The target was a CdiI immunity protein domain-containing protein. Its site combined a helical stretch rich in acidic residues, strands bearing exposed aromatic side chains, and nearby loops.

Target sequence: MGFEGAVWRLMRQEELLGEIVIDEADFPWLNGRFVPTPTFSEVKPWFDASLALMEAEEYEQFDHAYERIADTLSLVAPSGPVAEFLLHISDDRAWFRWSDEPFGDG

The binder was a 125-residue nanobody with this starting sequence: QVQLQESGGGLVQAGGSLRLSCTTSGFTSRRFIVSWFRQAPGEEREFVGAIVHFDGDTDYADSVKGRFTISRDNAKNTFYLQMNSLKTEDTAVYYCAASYLLRQSVRTPEAYNYWGQGTQVTVSS

Predicted complex (target, then binder):
Amino acid sequence: MGFEGAVWRLMRQEELLGEIVIDEADFPWLNGRFVPTPTFSEVKPWFDASLALMEAEEYEQFDHAYERIADTLSLVAPSGPVAEFLLHISDDRAWFRWSDEPFGDG
Amino acid sequence: QVQLQESGGGLVQAGGSLRLSCTTSGFTSRRFIVSWFRQAPGEEREFVGAIVHFDGDTDYADSVKGRFTISRDNAKNTFYLQMNSLKTEDTAVYYCAASYLLRQSVRTPEAYNYWGQGTQVTVSS
């Protein structure tokens, strides 16, 4: 009930790349259906590459590749932008963890 | 190479407290989760609780909620399991486990790539 049906937005500056319609919470993840705009195709390779690196257990390369996503894109909750997020997108699914505070002990 | 080492196990009377430590090394990303599991003789490993490293959020098994607390000390790369109000049924080998965050359900042993060797906790009546 609480977060089900909420719509989160993936943005590049002011441009909408897609929406995530939340349908499940299963610690540590919020899960949802990903509805891309046509512009998402420009960043889809970043998400595909990050998943491939995680599946290959190339975690240092994953962390570096993910910096482009984290530095370039914003994740916006219904209540506003979040400070930090870990977002995976595959096909029509998205799953993520987020924080209102940046991880400080880096 | 990711490595985990538990310490702090021992013998304690029922009602007592004990703190376990899990020292970690070799993580190349801050995007991981650490969990504690326990195993009594003749039983399967049971989820105790988990902490997401990058934001510190936690989740616990119902059987320990309110009695056990997971925390971390990033300066020491160490995670703690504080066990209070111990019962004889808490007797087990306690393991810390870790995995990088991808998609997994975190309450099963199969979700974790890295395991410590275990530390024995014995709660006497």

Residues are numbered sequentially along each chain, without an antibody numbering scheme. Nothing was measured at the bench; all structures and effects on binding came from a model. Each variant was built on and compared with the reference, the best design so far, which was initially the starting nanobody.

Y100D changed CDR3 Tyr100, which rested against target Tyr59. The binder with Y100D was predicted to bind far less avidly than the reference and was dropped. Asp100 still touched Tyr59, but its neighbors rearranged: binder Leu101 traded target Trp29 and Leu86 for Met54 and Phe62, and binder Leu102 left target Met54 for Pro28. A carboxylate was probably costly beside this hydrophobic patch on an already acidic surface.

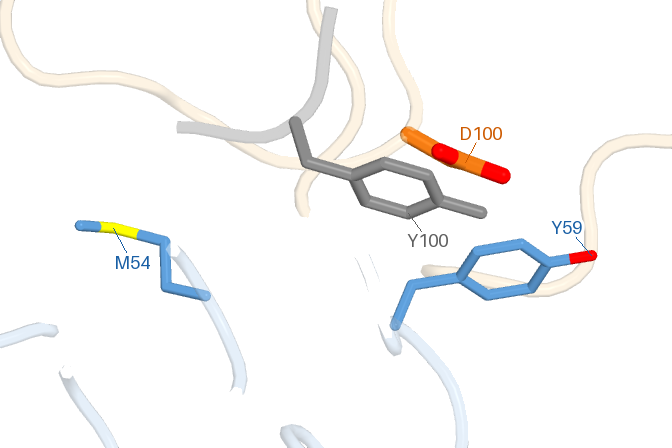
Y100D with target Met54 and Tyr59, showing the old side chain in gray, the new one in orange and target residues in blue. Here and below, any dashes link polar atoms that lie close in one sampled model; the text follows the consensus of the predictions, so the two can differ.

D57A shortened CDR2 Asp57, which lay against target Phe27 and Arg97 and formed a salt bridge with the latter. No effect on affinity was expected, and Asp57 stayed. Ala57 kept only the Phe27 contact, while binder Val52 gained target Pro28. The salt bridge apparently contributed little overall.

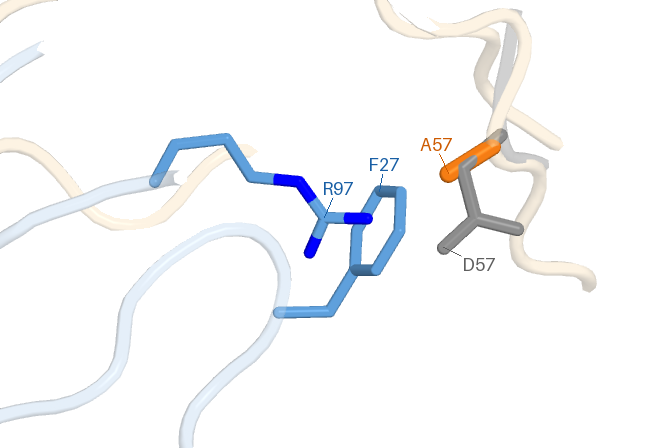
D57A with target Phe27 and Arg97.

H53N replaced CDR2 His53, which had no stable contact with the target. For the binder carrying H53N, modelled association was on par with the reference, which was retained. Asn53 found no lasting partner either, consistent with an exchange of polar groups outside the contact surface.

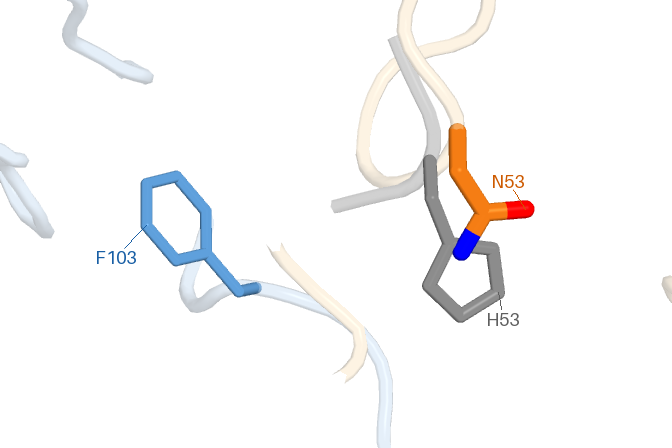
H53N with target Phe103.

S29R lengthened CDR1 Ser29, which touched and hydrogen-bonded to target Asp63. Predicted recognition equalled that of the reference, and the change was set aside. Arg29 lay against Asp63 and formed a salt bridge with target Glu67, but binder Arg30 lost its bridge to target Glu84. Gains and losses may have cancelled.

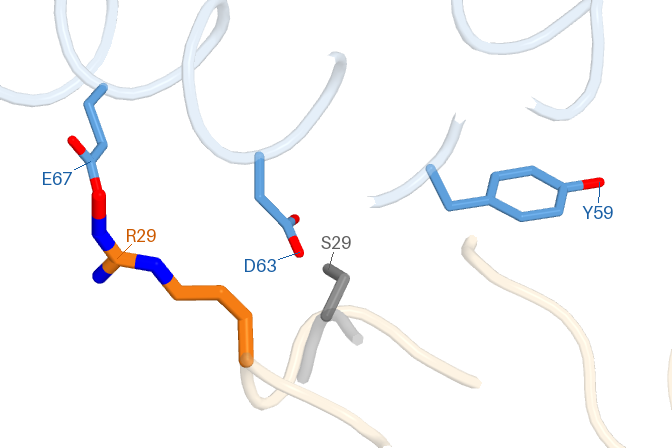
S29R with target Tyr59, Asp63 and Glu67.

Y114R altered CDR3 Tyr114, which only grazed target Tyr59. The computed consequence was preserved binding, so the reference stood. Arg114 made no persistent contact, while binder Arg30 shifted from target Glu84 and Phe103 to Gly104 and Asp105. Position 114 seemed too peripheral to matter much.

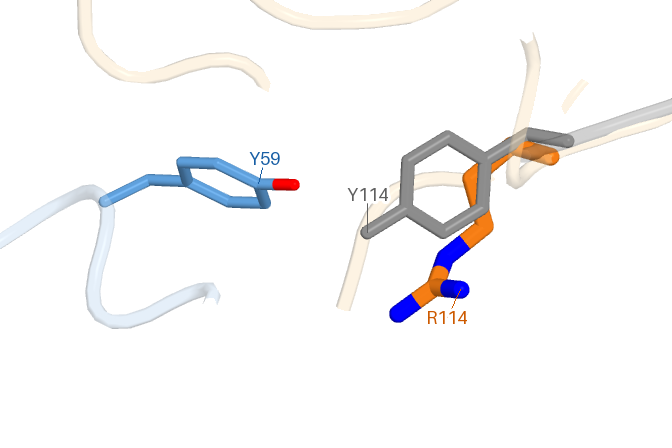
Y114R with target Tyr59.

Y100M replaced the CDR3 ring lying on target Tyr59 with a flexible, nonpolar chain. The predicted strength of binding persisted, and Tyr100 was kept. Met100 touched both Tyr59 and target Met54, and the backbone of binder Leu101 gained a hydrogen bond to target His88. Taken with Y100D, this suggested that the position needed hydrophobic bulk but not necessarily a ring.

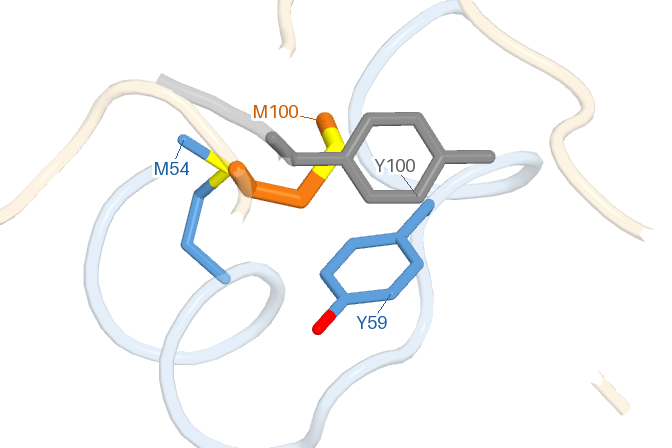
Y100M with target Met54 and Tyr59.

D55I removed the charge of CDR2 Asp55, a salt-bridge partner of target Arg97. This binder was expected to bind as avidly as the reference and was not adopted. Ile55 settled against target Arg97, Trp98 and Ser99, so broader packing plausibly made up for the lost ion pair.

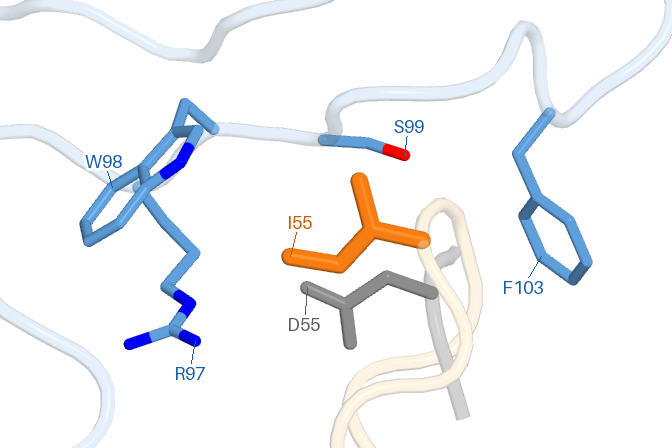
D55I with target Arg97, Trp98, Ser99 and Phe103.

N113I made CDR3 Asn113, which just brushed target Tyr59, hydrophobic. No effect on affinity was predicted, leaving the reference in place. Ile113 also only brushed the ring, probably burying too little surface to help.

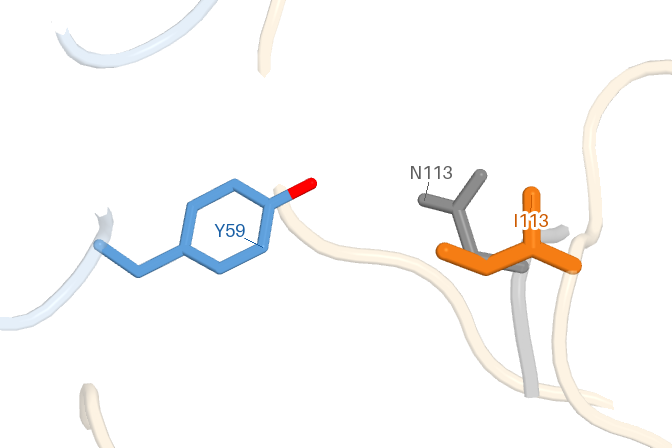
N113I with target Tyr59.

N113S put a smaller polar residue at the same binder position, on the fringe of target Tyr59. Computed association matched the reference, and Asn113 remained. Ser113 kept the same marginal contact, suggesting that neither size nor polarity counted for much here.

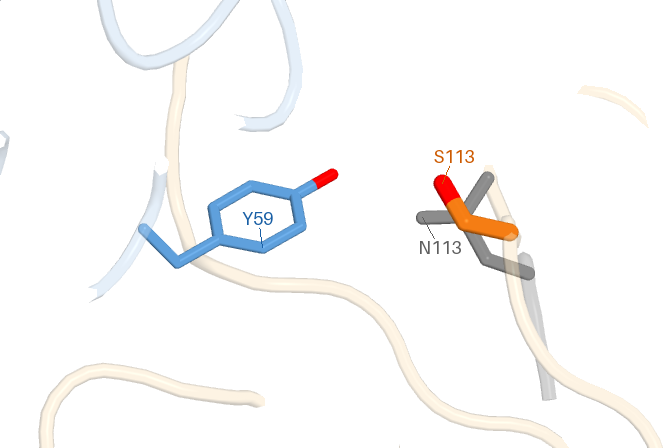
N113S with target Tyr59.

D57F placed an aromatic ring where binder Asp57 met target Phe27 and paired with target Arg97. Predicted recognition was poorer than in the reference, and the variant was discarded. Phe57 leaned on Arg97 but lost both the salt bridge and the Phe27 contact. Since alanine had given up the bridge without penalty, the likelier cause was the ring's bulk or the loss of Phe27 packing.

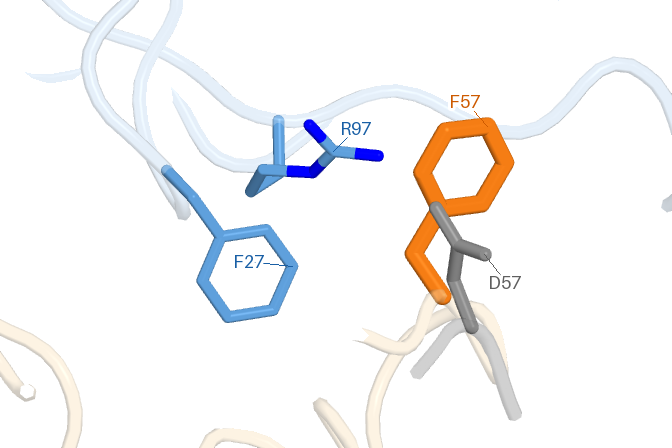
D57F with target Phe27 and Arg97.

V52W enlarged CDR2 Val52, which sat against target Phe27 and Arg97. The modelled consequence was preserved binding, and valine stayed. Trp52 held both partners and added target Pro28, while binder Arg103 gained a salt bridge to target Glu55. However, binder Phe54, Leu101 and Val106 lost their respective contacts with target Arg97, Leu86 and Pro28. The indole appeared to redistribute packing without improving it.

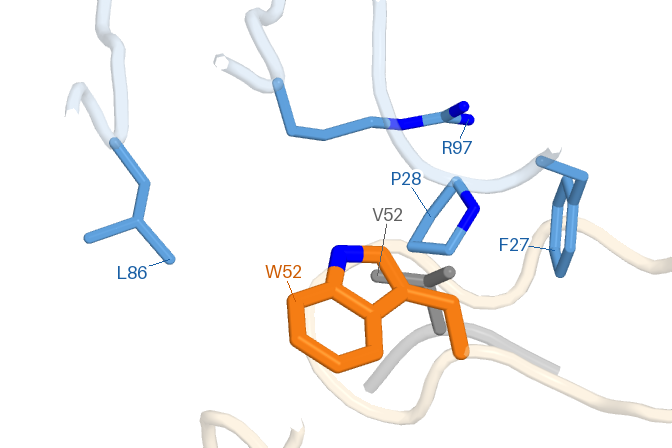
V52W with target Phe27, Pro28, Leu86 and Arg97.

F54L trimmed CDR2 Phe54, which contacted target Glu84, Arg97 and Phe103. The computed strength of binding held steady, and the reference was unchanged. Leu54 gave up Phe103, while binder Thr28 and Asn113 gained hydrogen bonds to target Asp63 and Tyr59, respectively. A smaller hydrophobic residue seemed sufficient.

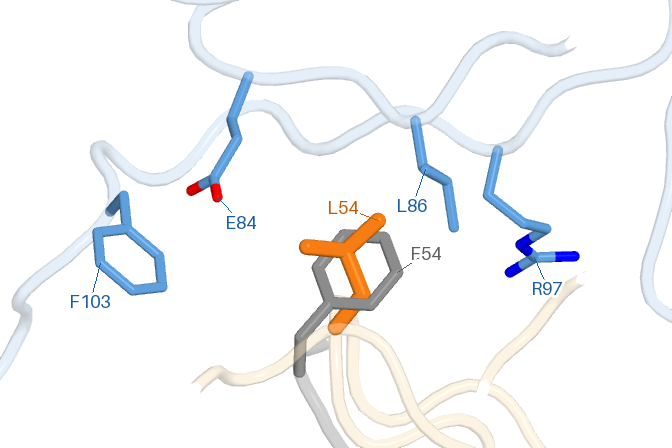
F54L with target Glu84, Leu86, Arg97 and Phe103.

L102F enlarged CDR3 Leu102, whose side chain touched target Met54 and whose backbone hydrogen-bonded to target Trp95. The binder with L102F was predicted to bind more avidly and became the reference. Phe102 kept both interactions and also reached target Leu51, Glu55 and His88, and the backbone of binder Leu101 bonded to His88. Packing against Trp95 passed from binder Arg103 to Gln104. The broad ring probably filled the space between helix and strands more fully than leucine had.

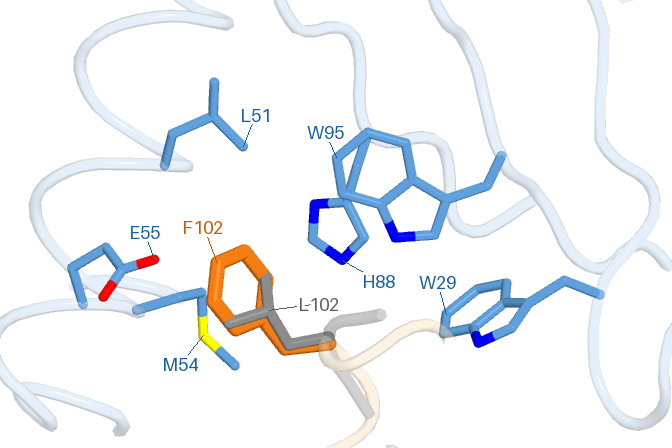
L102F with target Trp29, Leu51, Met54, Glu55, His88 and Trp95.

H53G removed the side chain of binder His53, still without a steady target partner. The predicted effect on affinity was beneficial, and H53G joined L102F in the reference. Gly53 only skimmed target Asp105 and Gly106, while binder Thr28 lost a hydrogen bond to target Asp63 and binder Tyr114 lost contact with target Tyr59. These contacts did not explain the gain. Glycine may have given CDR2 room or backbone freedom that histidine and asparagine could not.

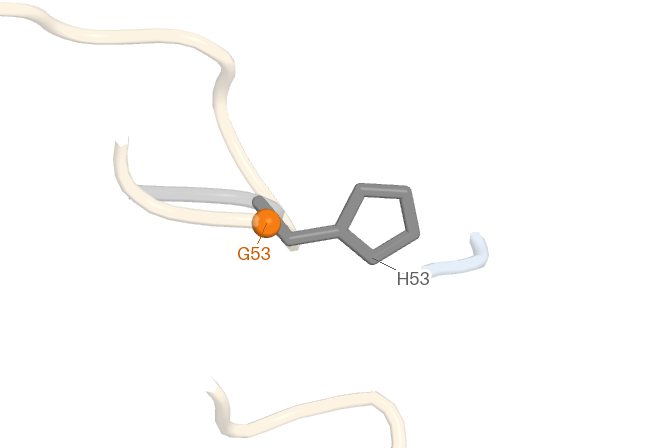
H53G, with no target residue near enough to be drawn.

V52Y and Q104V were made together, replacing CDR2 Val52, which touched target Phe27 and Arg97, and CDR3 Gln104, which lay on target Trp95. Predicted association was strongly disfavored relative to the reference, and neither change was kept. The variant could not be placed reliably on the target, so no new contacts could be read. The earlier tolerance of tryptophan at position 52 argued against size alone as the cause, but neither change was isolated.

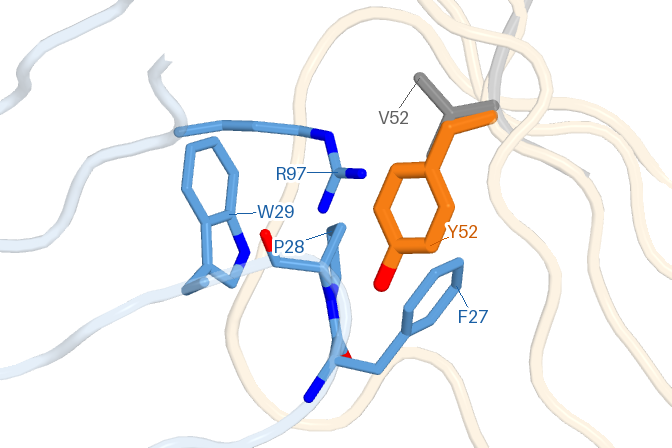
V52Y, with the variant superimposed on the earlier design's pose, beside target Phe27, Pro28, Trp29 and Arg97.

R31F replaced CDR1 Arg31, which formed a salt bridge with target Asp63 and lay along target Tyr66 and Leu86. Modelled recognition improved over the reference, and R31F was carried forward. Phe31 nestled among target Phe62, Asp63, Leu86 and Phe103. The backbone of binder Arg30 now hydrogen-bonded to Asp63, and binder Ser29 reached target Tyr59, although binder Leu101 lost Leu86. This largely nonpolar pocket probably suited a ring better than a charged group, with the backbone giving Asp63 another polar partner.

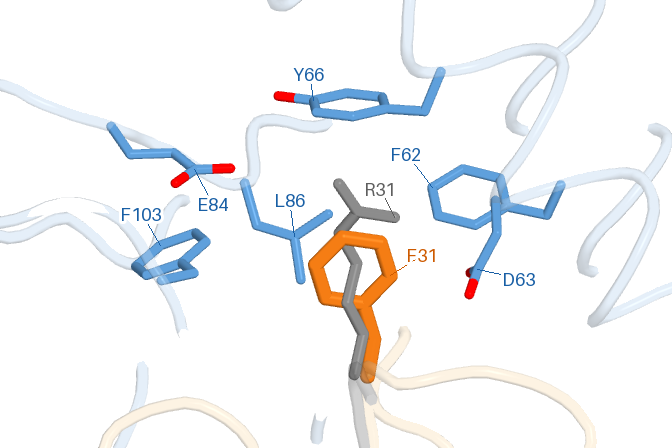
R31F with target Phe62, Asp63, Tyr66, Glu84, Leu86 and Phe103.

F54V and S105K were made together. In the reference, CDR2 Phe54 touched target Arg97 and Phe103 and shared a main-chain hydrogen bond with target Gly104, while CDR3 Ser105 hydrogen-bonded to target Asp26. The predicted strength of binding grew, and both changes were kept. Val54 retained Phe103 and the Gly104 bond but released Arg97, and Lys105 made only glancing contact with Asp26. Binder Thr28 gained a main-chain bond with target Glu60, binder Tyr100 and Leu101 met target Met54 and Leu86, respectively, and binder Arg30 lost its bridge to target Glu84. The loops may have seated better overall, but neither change could be credited alone.

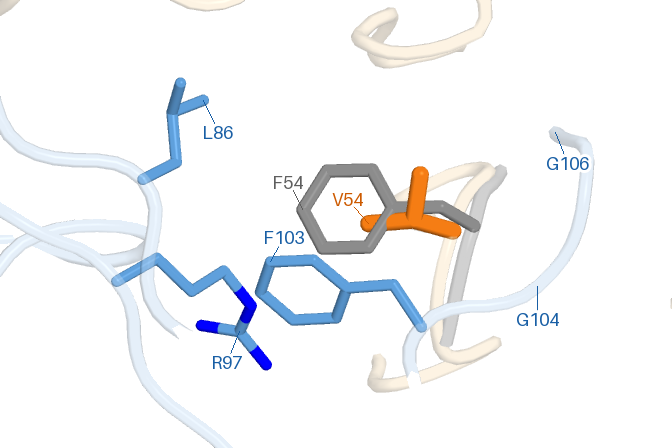
F54V with target Leu86, Arg97, Phe103, Gly104 and Gly106.

The best design carried R31F, H53G, F54V, L102F and S105K. It was predicted to bind far better than the starting nanobody, and its interface was modelled with confidence.

Final sequence: QVQLQESGGGLVQAGGSLRLSCTTSGFTSRFFIVSWFRQAPGEEREFVGAIVGVDGDTDYADSVKGRFTISRDNAKNTFYLQMNSLKTEDTAVYYCAASYLFRQKVRTPEAYNYWGQGTQVTVSS

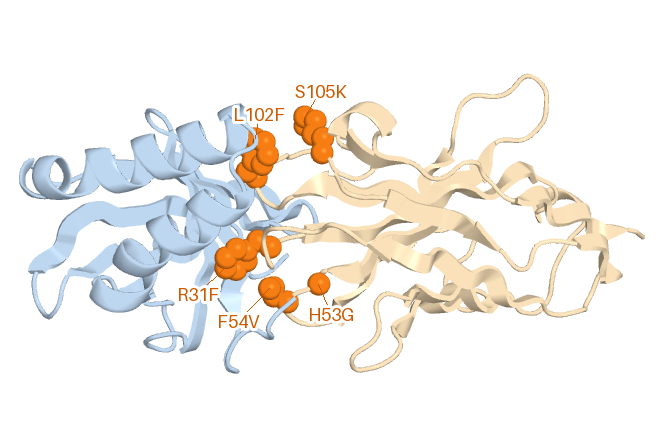
The whole final complex, with the target in pale blue, the binder in pale orange and side chains that differ from the start as orange spheres.

For this target, the predictions favored hydrophobic packing supported by backbone hydrogen bonds. They preferred phenylalanine at binder position 31, against target Phe62, Leu86 and Phe103, and at position 102, against target Met54, Glu55 and His88. Position 100 suited a large uncharged side chain, tyrosine or methionine, on target Met54 and Tyr59, while binder Leu101 covered target Trp29 and Leu86. In CDR2, glycine was favored at 53, and a modest hydrophobic residue sufficed at 54, beside the target's C-terminal loop. Binder Val52 and Asp57 covered target Phe27 and Arg97, though the salt bridge from either binder Asp55 or Asp57 could be given up singly, and the changes tried at 29, 113 and 114 offered no gain. The predictions argued against aspartate at binder position 100, a bulky ring at 57, and the combination of V52Y with Q104V.